# Replacements in a nanobody against an HPt domain

Target, an HPt domain-containing protein from Desulfovibrionaceae: MDAASIAGALGKIGYDVDLYLDLCRICLQEIPVLRERLAGCPAQGSEEVFRLAHSCKNTCGAIGADICAALCARVETAARAGDAGETGALVGELVPELVRVEATVRRVLEDPVAYGLVPPE

Starting nanobody, numbered sequentially: QVQLQESGGGLVQAGGSLRLSCAASGSTSGIGTMGWYRQAPGKLRELVAAISSRGRTFYADSVKGRFTISRDNAKNTVYLQMNSLKAEDTAVYYCNAWVKRSGVAEPYWGQGTQVTVSS

Predicted structure:
């Protein structure tokens, strides 16, 4: 997640920094649960993996985590097709990306100004 | 603290409409973003829509064009107008509010209201 991706996400919500930061807080609450359940992919079945990836795509897309959202979309497609091998491989790429997004979002919330986000007072 | 009370759920035929309301009461100063989540049985709770105190909105892709979130800041009330309802919209809908105090934001949740869309 970089400055251009954050700016793109802000533009979709009218540059409302408070809303953006609240969406980031939502994302932080959801990512650990999503990551844990996705890491159990072989035990979960393709319908569950599809729904987790769909939720993850929505959450990551909302804050401009575009690499993560794109991986989620690919997991969705593979899970819908019933391709267990590709689904497993893509989840293996997605879980580390979720760790990276979580770390970045924590830093954004700790110091929004460093990311060009000045909350109104 | 802050209490959230949802209303307006019920049974509706596919293609129909419902309007949900959620009123915040208690220590309502500092309420920022309000929103709606939904949870179908056996699924994760998912964000449906959010609205800032300035009126800027966010919608999940699955509801864009069909649902409209709005708020009345004087009443601390958020609304969800749900049109063109589908069976897939069947869920318990939860109201949410983020409250900022001393630089810390905390979420508050309603008890939920059931929406059931029949075919």
């Amino acid at each position: 997640m970089d400055a251009a991706s954050i700016a793109g996400a802000l533009g979709k919500i009218g540059y409302d920094v408070d809303l953006y930061l609240d969406l980031c807080r939502i994302c932080l609450q959801e990512i650990p649960v999503l990551r844990e359940r996705l890491a159990g992919c072989p035990a979960q079945g393709s319908e569950e993996v599809f729904r987790l990836a769909h939720s993850c795509k929505n959450t990551c897309g909302a804050i401009g985590a575009d690499i993560c959202a794109a991986l989620c979309a690919r997991v969705e497609t593979a899970a819908r097709a019933g391709d267990a091998g590709e689904t497993g491989a893509l989840v293996g790429e997605l879980v580390p990306e979720l760790v990276r997004v979580e770390a970045t979002v924590r830093r954004v919330l700790e110091d929004p100004v460093a990311y060009g986000l000045v909350p109104p007072e | 603290q802050v209490q959230l009370q949802e209303s307006g759920g019920g049974l509706v035929q596919a293609g129909g409409s419902l309007r949900l309301s959620c009123a915040a009461s208690g220590s309502t100063s500092g309420i920022g973003t309000m929103g709606w989540y939904r949870q179908a049985p056996g699924k994760l709770r998912e964000l449906v829509a959010a609205i800032s105190s300035r009126g800027r909105t966010f919608y999940a892709d699955s509801v864009k064009g069909r649902f409209t979130i709005s708020r009345d800041n004087a009443k601390n009330t958020v609304y969800l107008q749900m049109n063109s309802l589908k069976a897939e919209d069947t869920a318990v809908y939860y109201c949410n509010a983020w409250v900022k105090r001393s630089g810390v934001a905390e979420p508050y949740w309603g008890q939920g209201t059931q929406v059931t869309v029949s075919s």

The site is mostly helical. Target L19, L23 and I26 offer hydrophobic surface, bordered by acidic D16, D18 and D22 and by R25 and Q29. The binder meets it with all three CDRs and several framework residues. Every structure and outcome here is predicted, with no experimental check.

## Round 1: R54H, K100V, A105W

The replacements are R to H at position 54, K to V at 100 and A to W at 105. Binder R54 grazes target D16, K100 forms a salt bridge with D18, and A105 rests against R25. Basically, the trio pushes predicted binding far downward. No reliable pose emerges, so the cause stays open.

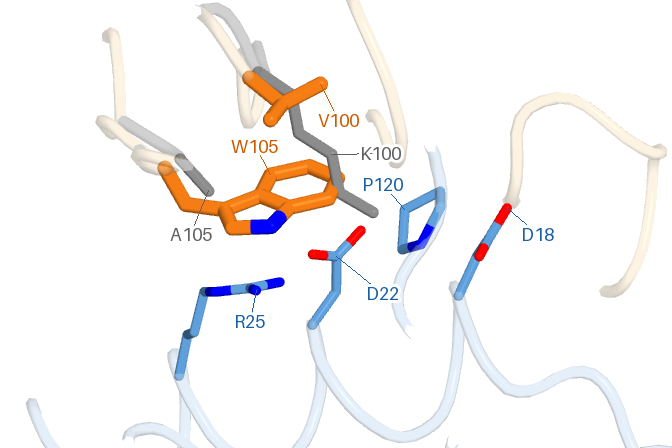
A105W and K100V near target D18, D22 and R25, with old side chains gray, new ones orange and target residues blue. These views use one predicted model apiece and draw its polar contacts as dashes; the text follows the consensus of the predictions, so the two can differ.

## Round 2: A50R, F58Q, P107G

Next come A to R at position 50, F to Q at 58 and P to G at 107. Binder F58 lies against target L23 and A62, while A50 brushes L19 and P107 brushes Q29. With these applied, predicted binding is greatly reduced. Placement is uncertain; polar side chains may suit the hydrophobic patch poorly.

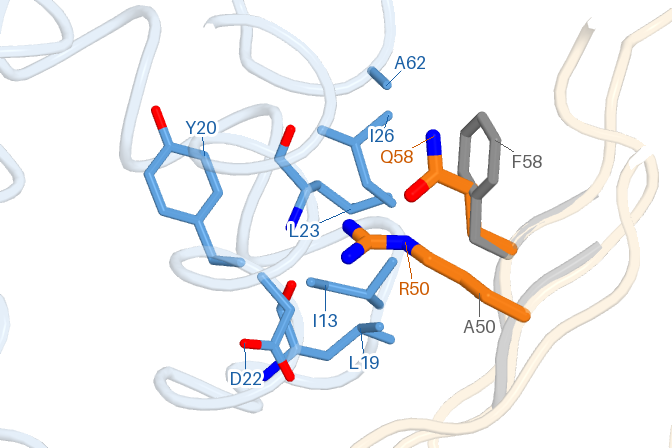
F58Q and A50R, overlaid on the earlier pose, near target L19, L23 and A62.

## Round 3: A50I, S52M, R54Y

This round tries A to I at position 50, S to M at 52 and R to Y at 54. Binder S52 hydrogen-bonds to target D16; A50 and R54 skim L19 and D16 respectively. On this prediction, binding would be much weaker. The binder finds no convincing position, possibly because CDR2 becomes crowded.

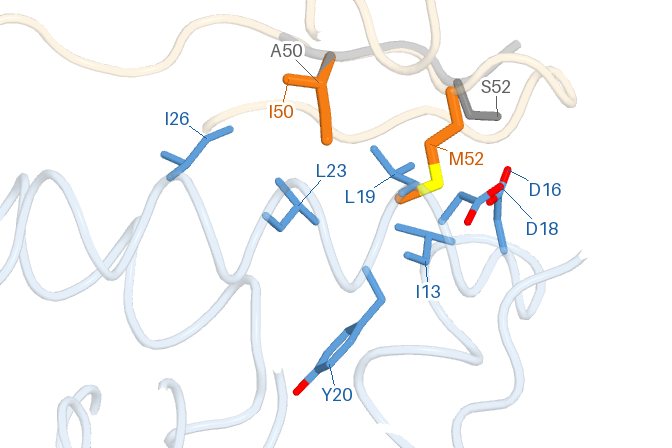
S52M and A50I, overlaid on the earlier pose, near target D16 and L19.

## Round 4: F58W

F to W at position 58 enlarges the CDR2 ring touching target L23 and A62. If it is introduced, the predicted verdict for binding is a large improvement. W58 keeps both contacts and adds target I13 and N58, while binder R54 gains a salt bridge with D16. The broader indole probably covers the patch more fully. This becomes the working design.

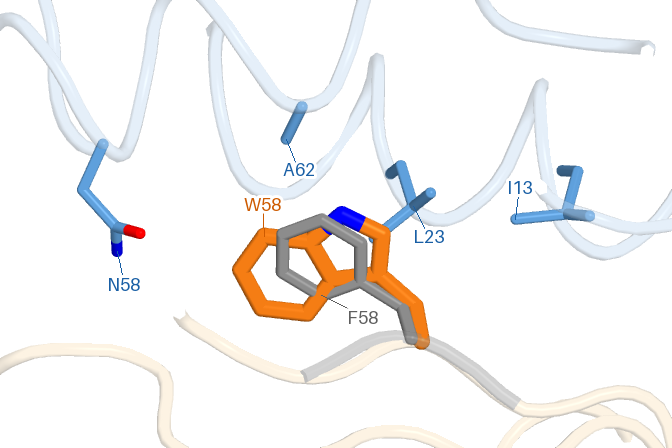
F58W with target I13, L23, N58 and A62.

## Round 5: R54L

R to L at position 54 replaces a side chain that pairs with target D16 and leans on P120. Basically, this pushes computed binding downward. L54 only grazes D16, and the lost charge pairing likely matters in this background. R54 stays.

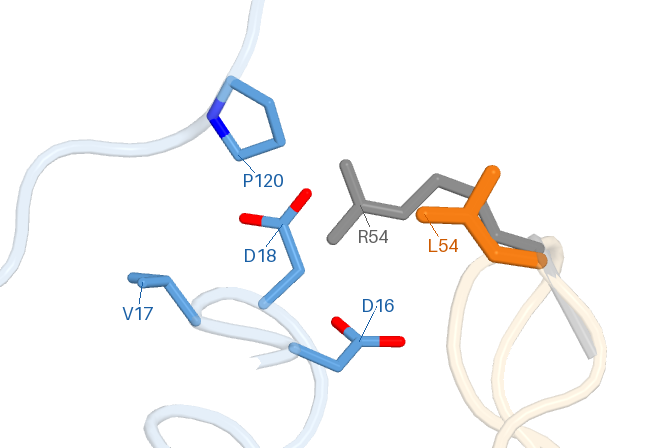
R54L near target D16 and P120.

## Round 6: S52W, W58K, K100L

The replacements are S to W at position 52, W to K at 58 and K to L at 100. The outgoing residues supply a hydrogen bond to target D16, packing around L23 and a salt bridge with D18, respectively. With these applied, expected binding is sharply reduced. No dependable pose remains to separate the effects of the three changes.

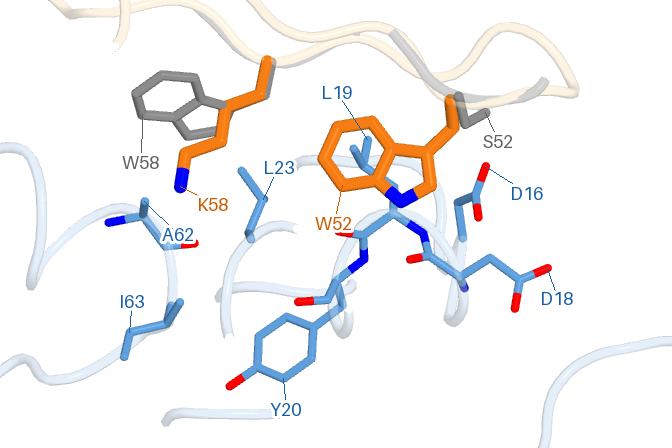
S52W and W58K, overlaid on the earlier pose, near target D16, L19 and L23.

## Round 7: R56T, A105G, P107Q

This round combines R to T at position 56, A to G at 105 and P to Q at 107. Binder R56 contacts target G14 and D16, A105 contacts R25, and P107 skims Q29. On this prediction, binding would be stronger.

T56 touches target I13 and L19 and hydrogen-bonds to D16, while Q107 hydrogen-bonds to Q29. These gains may outweigh G105's fainter contact with R25 and the loss of binder T33's backbone bond to D22. All three enter the working design.

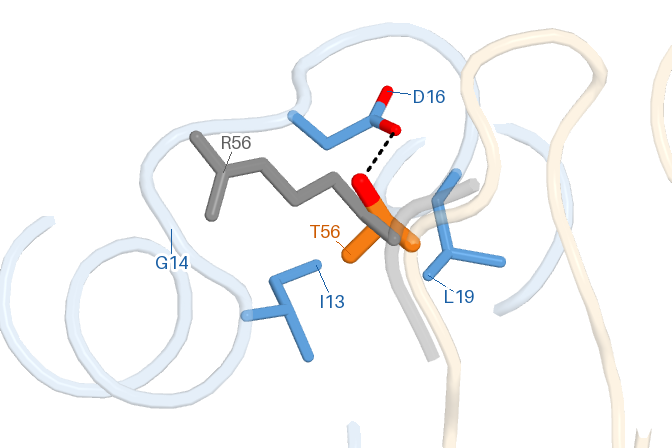
R56T with target I13, G14, D16 and L19.

## Round 8: S52E, T57S, G103L

Next are S to E at position 52, T to S at 57 and G to L at 103. Binder S52 bonds to target D16, T57 brushes I13 and L19, and G103 has no stable partner. If these are introduced, the predicted verdict for binding is severe impairment. L103 gains a backbone hydrogen bond to target R25, but E52 sits near D16 and D18, suggesting repulsion. Binder W98 also loses D22.

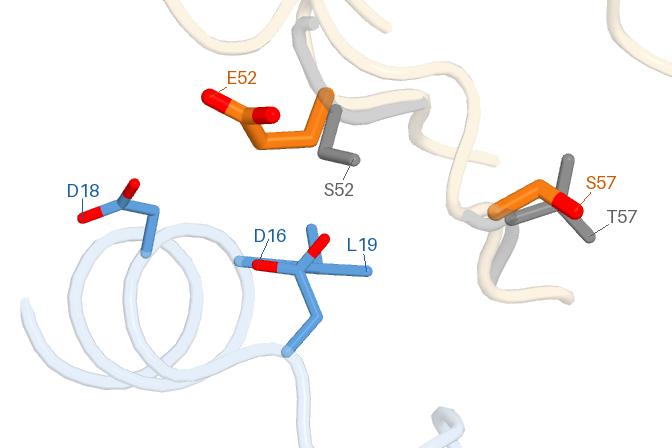
S52E and T57S near target D16, D18 and L19.

## Round 9: S102V, V104Y, G105L

CDR3 receives S to V at position 102, V to Y at 104 and G to L at 105. Of the old residues, only G105 reaches the target, faintly, at R25. Basically, the set pushes modelled binding steeply downward. No new side chain finds a lasting contact, the pose shifts, and binder W98 leaves target I26. The added bulk may disturb the loop.

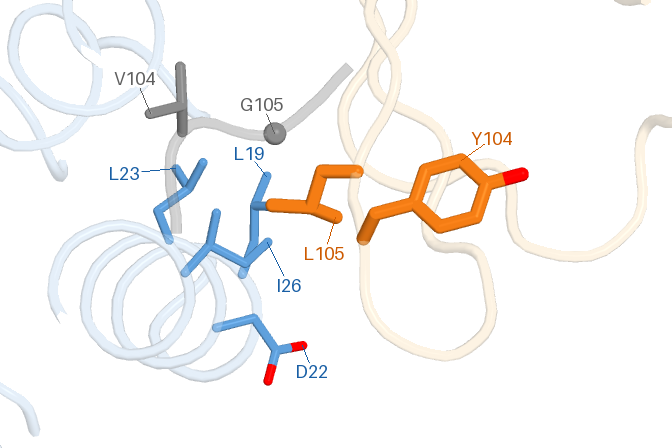
G105L and V104Y near target D22 and I26, with the old binder overlaid on the new pose.

## Round 10: G30S, S52G, T56R

The replacements are G to S at position 30, S to G at 52 and T back to R at 56. Binder G30 has no steady partner; S52 and T56 both hydrogen-bond to target D16, and T56 also touches I13 and L19. With these applied, predicted binding is enhanced.

R56 lies along target I13, G14 and D16, G52 skims D16 and L19, and S30 makes no steady contact. Both hydrogen bonds disappear, so the contacts do not readily explain the gain. The working design takes all three.

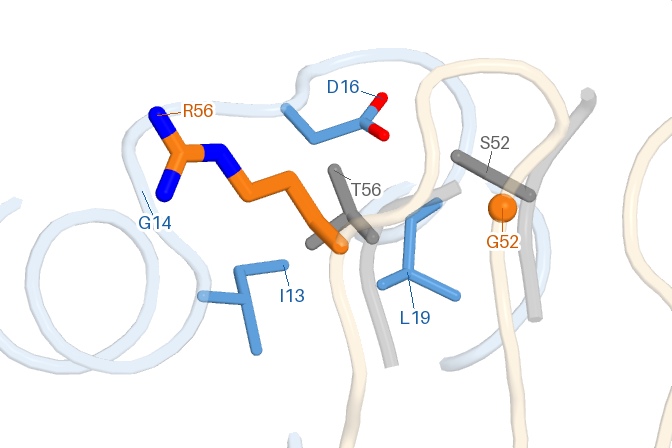
T56R and S52G with target I13, G14, D16 and L19.

## Round 11: G52A, R54K, G103N

This round tries G to A at position 52, R to K at 54 and G to N at 103. Binder G52 grazes target D16 and L19, R54 rests on P120, and G103's backbone now bonds to R25. On this prediction, binding would be far weaker. A52 keeps the light contacts, but K54 and N103 disengage and binder T33 loses target L19. These losses may outweigh binder R56's new contacts with L19 and the I13 backbone.

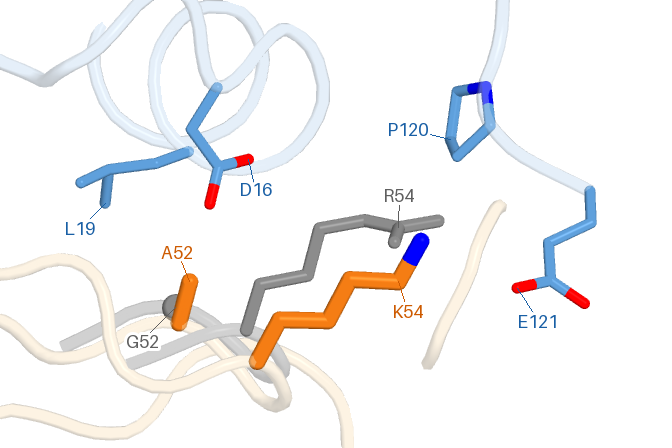
R54K and G52A near target D16, L19 and P120.

## Round 12: W98A

W to A at position 98 removes a CDR3 ring spanning target D22, R25, I26 and Q29. If it is introduced, the predicted verdict for binding is impairment. A98 only brushes D22; a methyl group is presumably too small to cover this helix face.

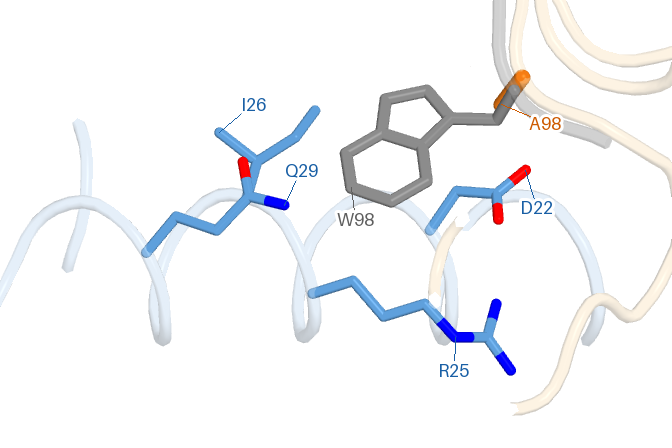
W98A with target D22, R25, I26 and Q29.

## Round 13: R54N, R56K, G105A

Next come R to N at position 54, R to K at 56 and G to A at 105. Binder R54 touches target P120, R56 touches I13, G14 and D16, and G105 skims R25. Basically, predicted binding goes nowhere. Contacts with target P120 and I13 fade and binder L47 leaves I26, but A105 settles against R25 and K100 pairs with D22, though close to positive R25. Gains and losses may cancel. The working design stands.

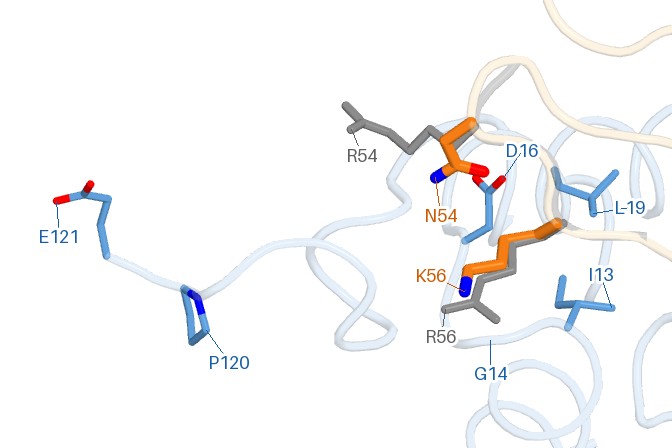
R56K and R54N near target I13, G14, D16 and P120.

## Round 14: T33D

T to D at position 33 changes a CDR1 residue that touches target L19 and hydrogen-bonds to D22. With it applied, computed binding is heavily reduced. D33 bonds to the L19 backbone but brings negative charge near D16 and D22, making repulsion the likely cause. Binder W98 also loses target R25 and Q29.

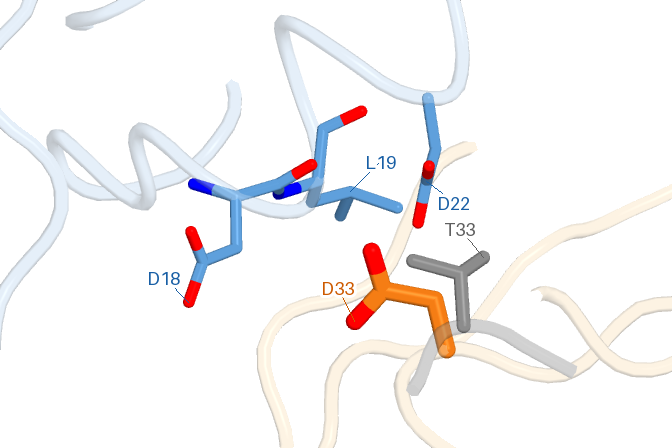
T33D with target D18, L19 and D22.

## Round 15: W58Y, W98N, R101I

The replacements are W to Y at position 58, W to N at 98 and R to I at 101. The tryptophans cover the patches around target L23 and I26; binder R101 pairs with D18, touches P119 and bonds to the P120 backbone. On this prediction, binding would be much weaker. Y58 loses target N58, N98 keeps only D22, and I101 disengages. Binder K100 picks up D18, apparently too little to compensate.

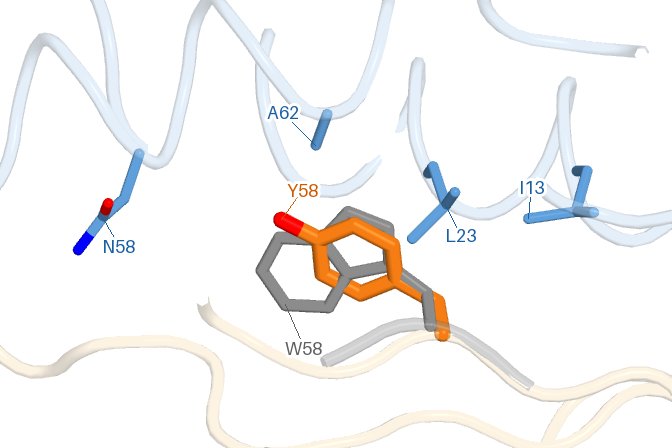
W58Y with target I13, L23, N58 and A62.

## Round 16: R56K

R to K at position 56 is tested alone, where the arginine lies against target I13, G14 and D16. If it is introduced, the predicted verdict for binding is essentially no change. K56 keeps all three contacts, suggesting that either long, basic side chain serves. R56 stays.

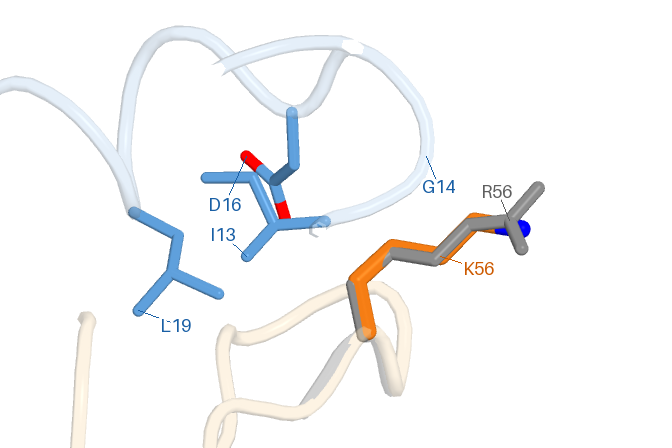
R56K with target I13, G14, D16 and L19.

## The final design

The best design comes from round 10 and differs from the start by G30S, S52G, F58W, A105G and P107Q. It has a confidently modelled interface and is predicted to bind far better than the start.

Final sequence: QVQLQESGGGLVQAGGSLRLSCAASGSTSSIGTMGWYRQAPGKLRELVAAIGSRGRTWYADSVKGRFTISRDNAKNTVYLQMNSLKAEDTAVYYCNAWVKRSGVGEQYWGQGTQVTVSS

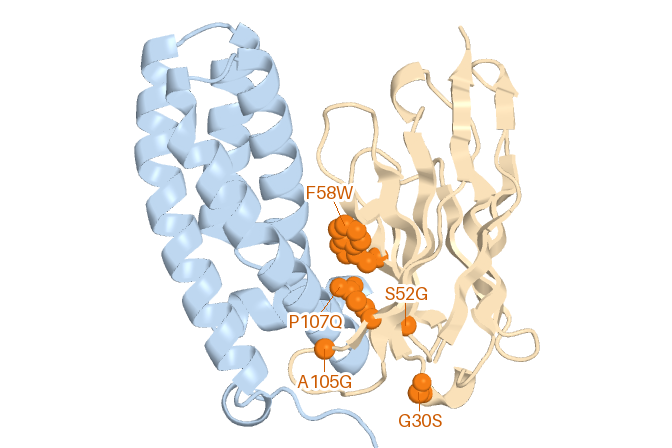
The final complex, with the target pale blue, the binder pale orange and side chains that differ from the start as orange spheres.

## What this target wants

The predictions favor two broad aromatic contacts: binder W58 over target I13, L23, N58 and A62, and W98 along D22, R25, I26 and Q29. Single replacements support both. Framework L47 adds packing at target I26, as L44 does at L34, R37 and L52.

Near the target's acidic residues, the predictions favor neutral or basic partners: binder T33 bonding to D22, R101 pairing with D18, and R or K at 56 beside D16. Binder R54 fares better than leucine. Binder Q107 and the G103 backbone bond to target Q29 and R25, though neither is tested alone.

The predictions argue against acidic side chains at binder positions 33 and 52 and against shrinking either tryptophan. Enlarging 50, 52, 103 or 105 beyond the small residues found there also tends to fare poorly, although that evidence comes entirely from combined replacements.